# A nanobody at the two ends of Brassica profilin

A tryptophan close to the start of the chain is the landmark of this site on Brassica profilin, a small actin-binding protein. Its broad indole ring belongs to the N-terminal helix, which lies beside the C-terminal helix, and the nanobody (VHH) considered here sits across both. All the structures and outcomes below come from computer modelling, and none has been checked by experiment.

Target sequence: MSWQSYVDDHLMCDVEGNHLTAAAILGQDGSVWAQSAAFPQLKTEEINGITKDFEEPGFLAPTGLFLGGAKYMVIQGEPGAVIRGKKGPGGVTIKKTTQALVIGIYEEPMTGGQCNLVVERLGDYLIESDL

Starting nanobody: QVQLQESGGGLVQAGGSLRLSCAASGIILSDYFVAWYRQTPGKQRERIAIIASEDFIRYVDSVKGRFTISRDDAKNTMYLQMNSLIPEDTAVYYCNLRGFRGGSIYDFWGRGTQVTVSS

A model of the two together, with the target as the first chain:
Amino acid sequence: MSWQSYVDDHLMCDVEGNHLTAAAILGQDGSVWAQSAAFPQLKTEEINGITKDFEEPGFLAPTGLFLGGAKYMVIQGEPGAVIRGKKGPGGVTIKKTTQALVIGIYEEPMTGGQCNLVVERLGDYLIESDL
Amino acid sequence: QVQLQESGGGLVQAGGSLRLSCAASGIILSDYFVAWYRQTPGKQRERIAIIASEDFIRYVDSVKGRFTISRDDAKNTMYLQMNSLIPEDTAVYYCNLRGFRGGSIYDFWGRGTQVTVSS
């Protein structure tokens, strides 16, 4: 099983008739383990902001979460574990695992809850395997 | 029908080496995370080594540098090379395949092979 198969089969999969717009699994250093075709290229400072917010919850709230230059308003996440962002009718869920970041980006008709479900269940699977 | 068959266990003196093998049938090894676990009496089964991808191999600290997990996809077999064995390595060793389908975790287990390290 490749990391690309996890993105394609378990992130970009059907969730109650809807699909993520883009998804990726990154190393916590920002290295791309796998990504969907539409996943934005992240800047170094964007990755650093994410990892710092996991270390110091609330770091991104005053300035926003940026992915490929797109700004998301930080909404209620899970400190040290999940960052969630909202941008118009879409948003993002970032799940920290032991070794990785699992990221899903959605737009309507997918809901934030459906995005959280698909991202966090894969993240929980990785954590259970110390990944 | 999925079967995992472990071999290579036995009795060895401290400082010695063993190579465990786990042959898989009814399943394609490369589709799964492959791992070795061990269990001592009265304790929970512990994952000691895992291959999640060709470039992602992890060990617990107690075996790092001494044990090497590998797989041979052509033979549909995984291995654990155990060097510099100590009595604390005495345990039943299990091979494991772990998959993820439909949001659920799937585990397949071998029957286990005893490793005993004498001082």

Residues are numbered sequentially along each chain, without an antibody numbering scheme. Each trial makes one edit to the nanobody and is compared with the template, meaning the best design up to that point.

## The face around Trp3

Trial 1. What does Phe56→Thr, in CDR2, do to the starting design?

Prediction: The edited nanobody is more likely to bind, by the model. Phe56 rests against the target's Trp33, Gln99 and Leu131. Threonine gives these up to sit against the target's Trp3 and hydrogen-bond to it, while the binder's Arg58 comes into contact with Gln99. A small polar side chain seems to suit this spot better than a large ring. Thr56 enters the template.

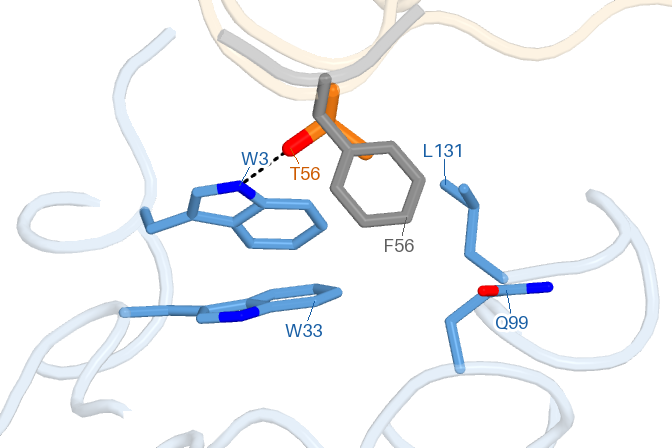
Phe56→Thr near the target's Trp3, Trp33, Gln99 and Leu131, with the old side chain in gray, the new one in orange and target residues in blue. In every panel, a dashed line is a polar contact in that particular model; the text goes by what most predictions agree on, which may be fewer bonds.

Trial 2. How does the design respond to Phe33→Val in CDR1?

Prediction: The model finds binding much less likely. Phe33 bridges the two ends of the target, touching Trp3 and Tyr6 on one side and Tyr125, Leu126, Ser129 and Leu131 on the other. Valine only grazes Tyr6, Tyr125 and Ser129, and the binder's Arg98 also loses a hydrogen bond to Ser129. Valine is hydrophobic but probably too short to fill this space. Phe33 stays.

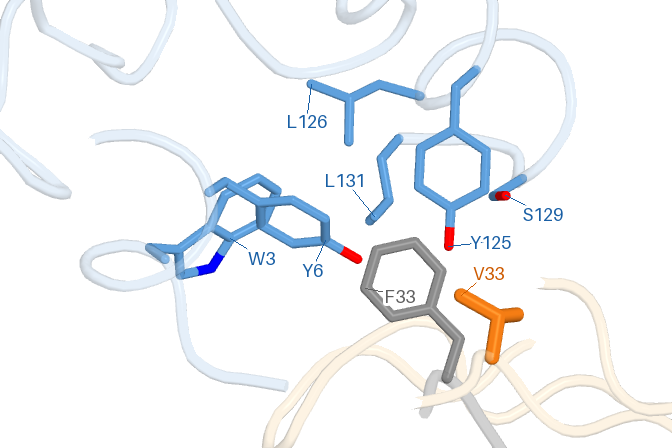
Phe33→Val among the target's Trp3, Tyr6, Tyr125, Leu126, Ser129 and Leu131.

## The terminal helices and Met1

Trial 3. What follows from reversing a charge in CDR3 with Arg98→Glu?

Prediction: The modelled chance of binding falls sharply. Arg98 lies along the target's Tyr125, bonds to it through its own backbone, and makes hydrogen bonds to Ser129 and the backbone of Glu128. The glutamate variant has no reliable placement on the target. A plausible reason is that it cannot donate arginine's side-chain bonds and brings negative charge toward the acidic end of the helix. The edit is dropped.

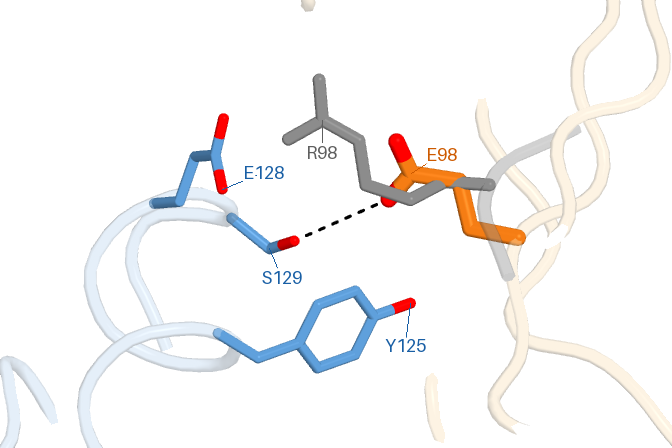
Arg98→Glu beside the target's Tyr125, Glu128 and Ser129.

Trial 4. Does Ser30→Lys, in CDR1, make a difference?

Prediction: Binding is about as likely as before, by the model. Serine and lysine both hydrogen-bond to the target's Met1, backbone to backbone. That bond needs no particular side chain, and lysine's positive charge finds no new partner. The template keeps Ser30.

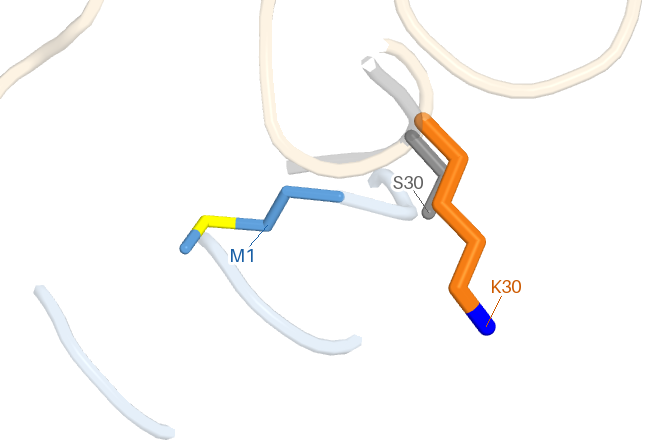
Ser30→Lys next to the target's Met1.

Trial 5. What happens when Phe33→Tyr adds a hydroxyl to the ring?

Prediction: This variant is far less likely to bind, by the model. Phenylalanine nestles among the target's Trp3, Tyr6, Tyr125, Leu126, Ser129 and Leu131, but with tyrosine no trustworthy arrangement of the complex emerges. The hydroxyl may crowd this mostly nonpolar pocket, or be buried without a bonding partner. Phe33 is retained.

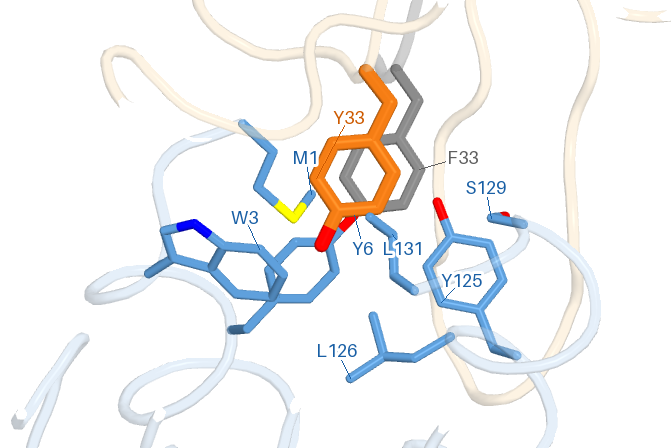
Phe33→Tyr with the target's Met1, Trp3, Tyr6, Tyr125, Leu126, Ser129 and Leu131.

Trial 6. How does an aromatic ring fare in Arg98→Phe?

Prediction: By the model, binding becomes much less likely. A ring could in principle lie against the target's Tyr125 as arginine does, yet the variant cannot be placed with confidence. Phenylalanine's side chain has no way to hydrogen-bond to Glu128 or Ser129, and its rigid bulk may fit poorly. Arg98 remains.

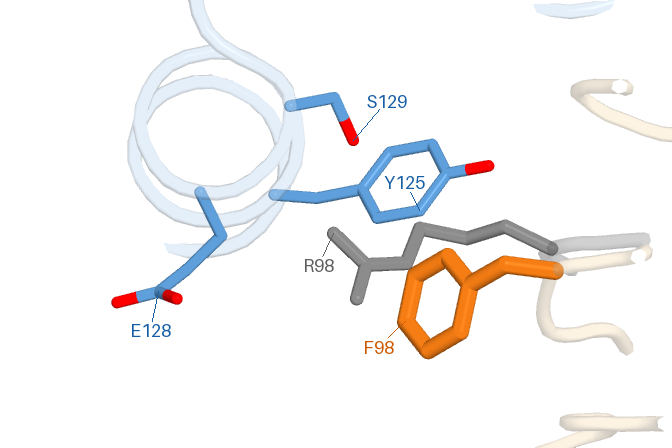
Arg98→Phe, laid onto the template's pose, with the target's Tyr125, Glu128 and Ser129.

Trial 7. What is the effect of Arg98→Asn, a shorter, neutral side chain?

Prediction: The nanobody is less likely to bind, by the model. Asparagine keeps the packing and backbone bond with the target's Tyr125 and adds a side-chain bond to it, but appears too short to reach Glu128 and Ser129. Elsewhere, the binder's Ile105 loses touch with Glu128, while its Phe100 gains a backbone bond to the target's His10. The gains evidently do not cover the losses, and the template is unchanged.

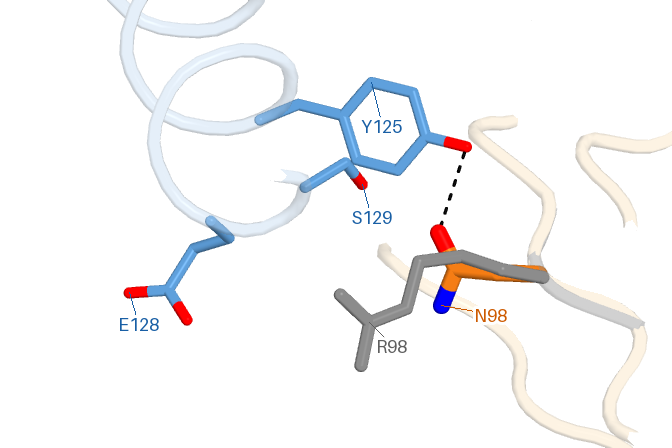
Arg98→Asn near the target's Tyr125, Glu128 and Ser129.

Trial 8. What does a negative charge do in Ser30→Glu?

Prediction: The model sees essentially the same chance of binding. Glutamate preserves the backbone bond to the target's Met1 and also leans against that residue. The binder's Ile50 gains contact with Ser129 as its Ala52 loses contact with Leu131. With both charges tolerated, the side chain at position 30 seems to matter little. Ser30 stays.

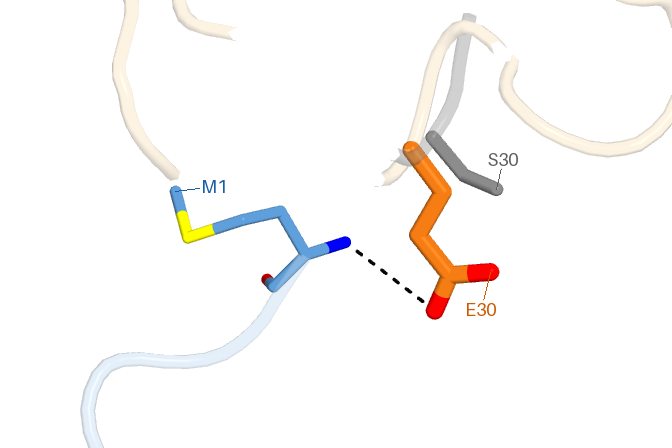
Ser30→Glu next to the target's Met1.

Trial 9. Where does Phe100→Ser, in CDR3, leave the design?

Prediction: It is much less likely to bind, by the model. Phe100 fits between the target's helices, against His10 on one and Arg121, Leu122 and Tyr125 on the other. With serine, the position of the nanobody becomes uncertain. A small polar side chain presumably leaves that groove empty and removes an anchor. The edit is discarded.

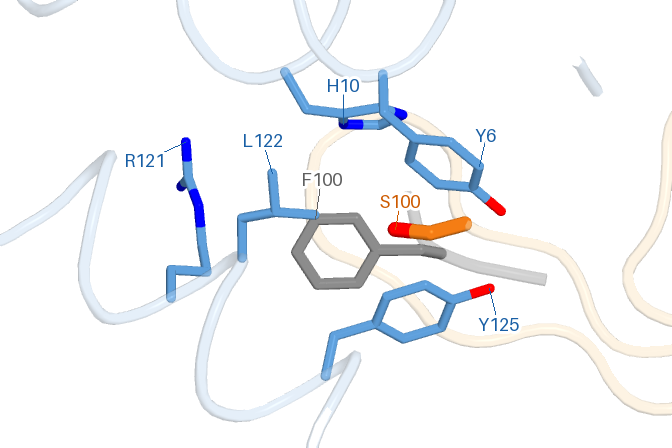
Phe100→Ser with the target's Tyr6, His10, Arg121, Leu122 and Tyr125.

Trial 10. How does Arg98→Tyr, which pairs a ring with a hydroxyl, turn out?

Prediction: Binding is far less likely in the model. Arginine's contacts with the target's Tyr125, Glu128 and Ser129 give way to a complex with no dependable geometry. Tyrosine can donate a hydrogen bond, but its stiff ring probably cannot follow the path of arginine's flexible chain. The template keeps Arg98.

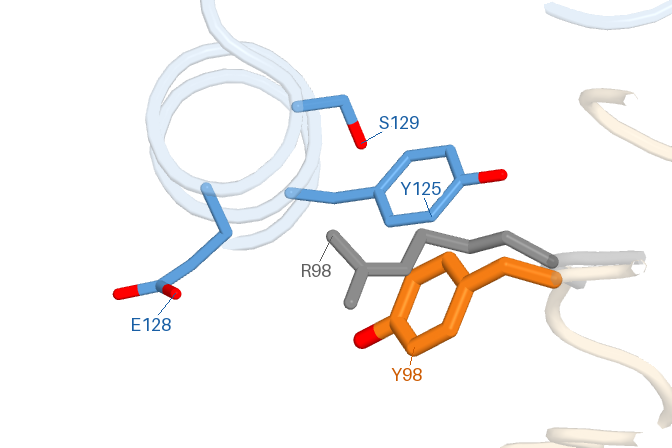
Arg98→Tyr, laid onto the template's pose, beside the target's Tyr125, Glu128 and Ser129.

## The C-terminal tail and Arg121

Trial 11. What comes of Arg58→Asn in CDR2?

Prediction: The design is much more likely to bind, by the model. Arg58 touches and hydrogen-bonds to the target's Gln99, whereas asparagine lies against Asp130 in the tail and bonds to its backbone. The binder's Ile50 now meets Ser129 and Leu131, and Thr56 meets Trp33, although Ala52 leaves Leu131 and Ser53 loses its bond to Trp3. The compact amide may let CDR2 settle more closely around the tail. Asn58 joins Thr56 in the template.

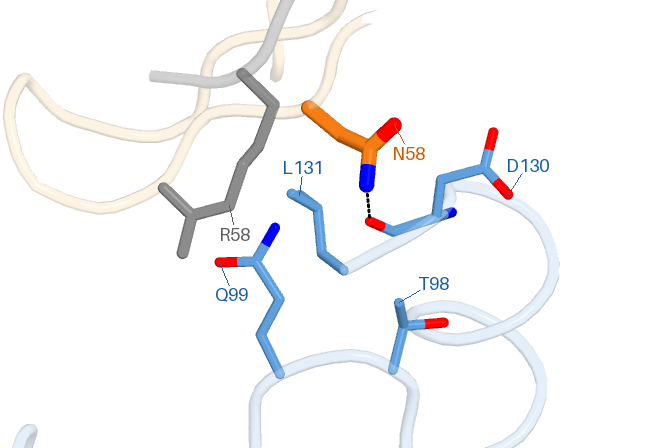
Arg58→Asn near the target's Thr98, Gln99, Asp130 and Leu131.

Trial 12. Does adding a methyl group with Gly103→Ala, in CDR3, matter?

Prediction: The modelled likelihood of binding hardly moves. Glycine and alanine both just brush the target's Arg121, so the methyl seems neither to fill a pocket nor to get in the way. Gly103 is kept.

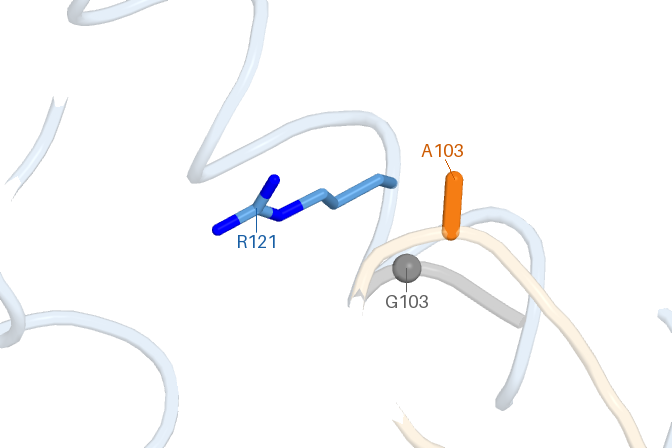
Gly103→Ala near the target's Arg121.

## The N-terminus and the groove beside Tyr125

Trial 13. What is the result of Ser53→Phe in CDR2?

Prediction: Binding becomes more likely, by the model. In the current template, Ser53 scarcely reaches the target's Trp3. Phenylalanine spreads over Met1, Ser2, Trp3 and Tyr6, and its backbone hydrogen-bonds to Trp3. The binder's Glu54 also comes to rest on Trp3. The ring probably helps by covering an aromatic surface that serine leaves open. Phe53 is carried forward with Thr56 and Asn58.

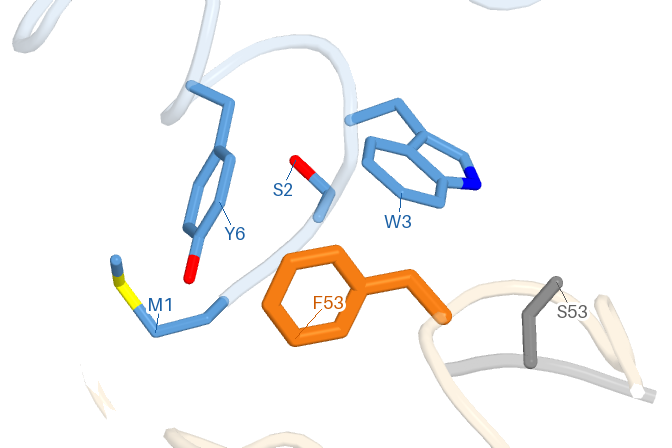
Ser53→Phe with the target's Met1, Ser2, Trp3 and Tyr6.

Trial 14. How does the design take Asp31→Ser in CDR1?

Prediction: By the model, it is no more or less likely to bind. Asp31 touches the target's Met1 and hydrogen-bonds to its backbone. Serine makes only glancing contact, and the binder's Glu54 slips off Trp3. These losses seem to cost little, perhaps because chain ends tend to be mobile and exposed to water. Asp31 stays.

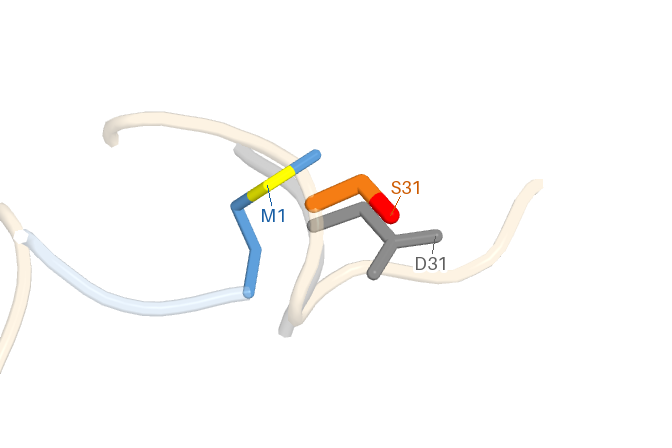
Asp31→Ser beside the target's Met1.

Trial 15. What does the larger ring of Phe33→Trp bring?

Prediction: The model rates this variant less likely to bind. Tryptophan touches the same target residues as phenylalanine: Trp3, Tyr6, Tyr125, Leu126, Ser129 and Leu131. The contacts therefore do not explain the decline, though a pocket closely matched to phenylalanine would fit the results for valine, tyrosine and tryptophan alike. Phe33 remains.

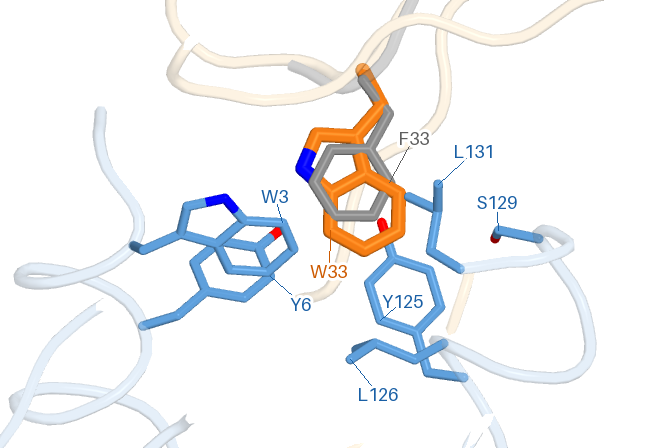
Phe33→Trp among the target's Trp3, Tyr6, Tyr125, Leu126, Ser129 and Leu131.

Trial 16. How does Phe100→His compare with the template?

Prediction: It is less likely to bind, by the model. Histidine stays against the target's His10 and Tyr125 and picks up Tyr6, but loses Arg121, Leu122 and the backbone bond to His10. Its smaller, more polar ring seems to fill the groove only partly, which would explain why the complex keeps a defined pose, as it does not with serine. Phe100 is retained.

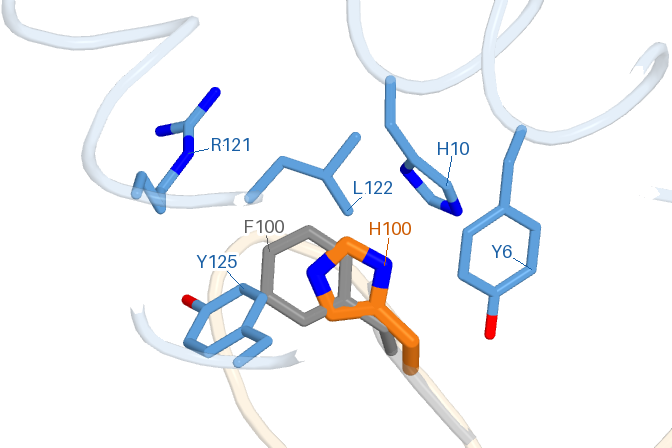
Phe100→His with the target's Tyr6, His10, Arg121, Leu122 and Tyr125.

Trial 17. What happens when Ile105→Val shortens a CDR3 side chain?

Prediction: The chance of binding stays about level in the model. Isoleucine touches the target's Tyr125 and Glu128, while valine keeps only Tyr125. The contact with Glu128 thus appears to contribute little. The template keeps Ile105.

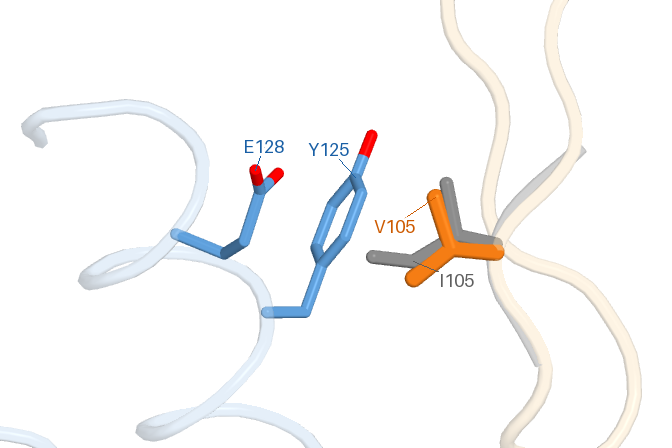
Ile105→Val beside the target's Tyr125 and Glu128.

Trial 18. What is the effect of trading a ring for a branched chain with Phe53→Leu?

Prediction: The nanobody is much less likely to bind, by the model. Leucine keeps the contacts with the target's Met1, Ser2, Trp3 and Tyr6, and the backbone bond to Trp3. The binder's Asp31 stops packing against Met1, but Ala52 regains Leu131 and Glu54 bonds to the backbone of Trp3. These shifts do not account for so large a drop. A flat ring may simply match the target's aromatic residues better. Phe53 stays.

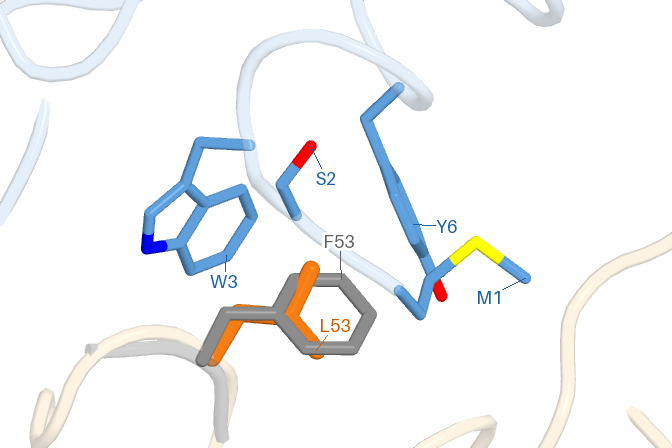
Phe53→Leu with the target's Met1, Ser2, Trp3 and Tyr6.

## The whole interface

The best design is the template from trial 13, carrying Ser53→Phe, Phe56→Thr and Arg58→Asn, all in CDR2. By the model, it is far more likely to bind than the starting nanobody, and its interface is predicted with confidence.

Final nanobody: QVQLQESGGGLVQAGGSLRLSCAASGIILSDYFVAWYRQTPGKQRERIAIIAFEDTINYVDSVKGRFTISRDDAKNTMYLQMNSLIPEDTAVYYCNLRGFRGGSIYDFWGRGTQVTVSS

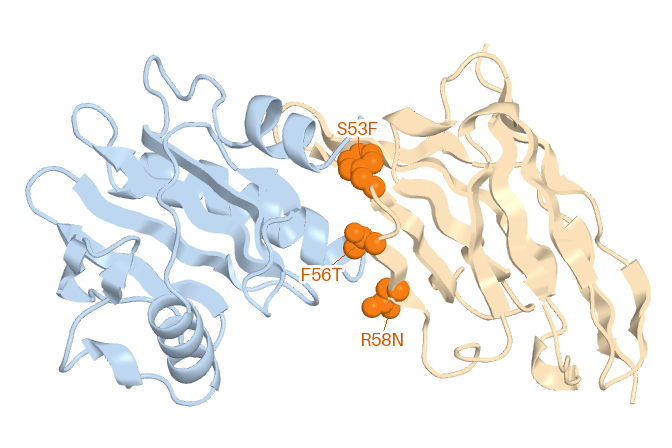
The whole final complex, with profilin in pale blue, the nanobody in pale orange and the side chains that differ from the start as orange spheres.

The predictions favor phenylalanine at three binder positions: 33, in the pocket between the target's two ends; 100, in the groove from His10 to Tyr125; and 53, over Trp3 and Tyr6. They also favor arginine at 98, whose length and hydrogen-bond donors seem suited to the helix from Tyr125 to Ser129. At 56 and 58 they prefer compact polar side chains, with threonine bonding to the target's Trp3 and asparagine to the backbone of Asp130. The binder's framework Arg47 forms a salt bridge with Asp130, but no trial tests its worth.

Binder positions 30, 31, 103 and 105 tolerate the edits tried, with no predicted gain. The changes to avoid, by the model, are a smaller, larger or hydroxylated side chain at 33, a smaller polar one at 100, leucine at 53, and an acidic, aromatic or short side chain at 98.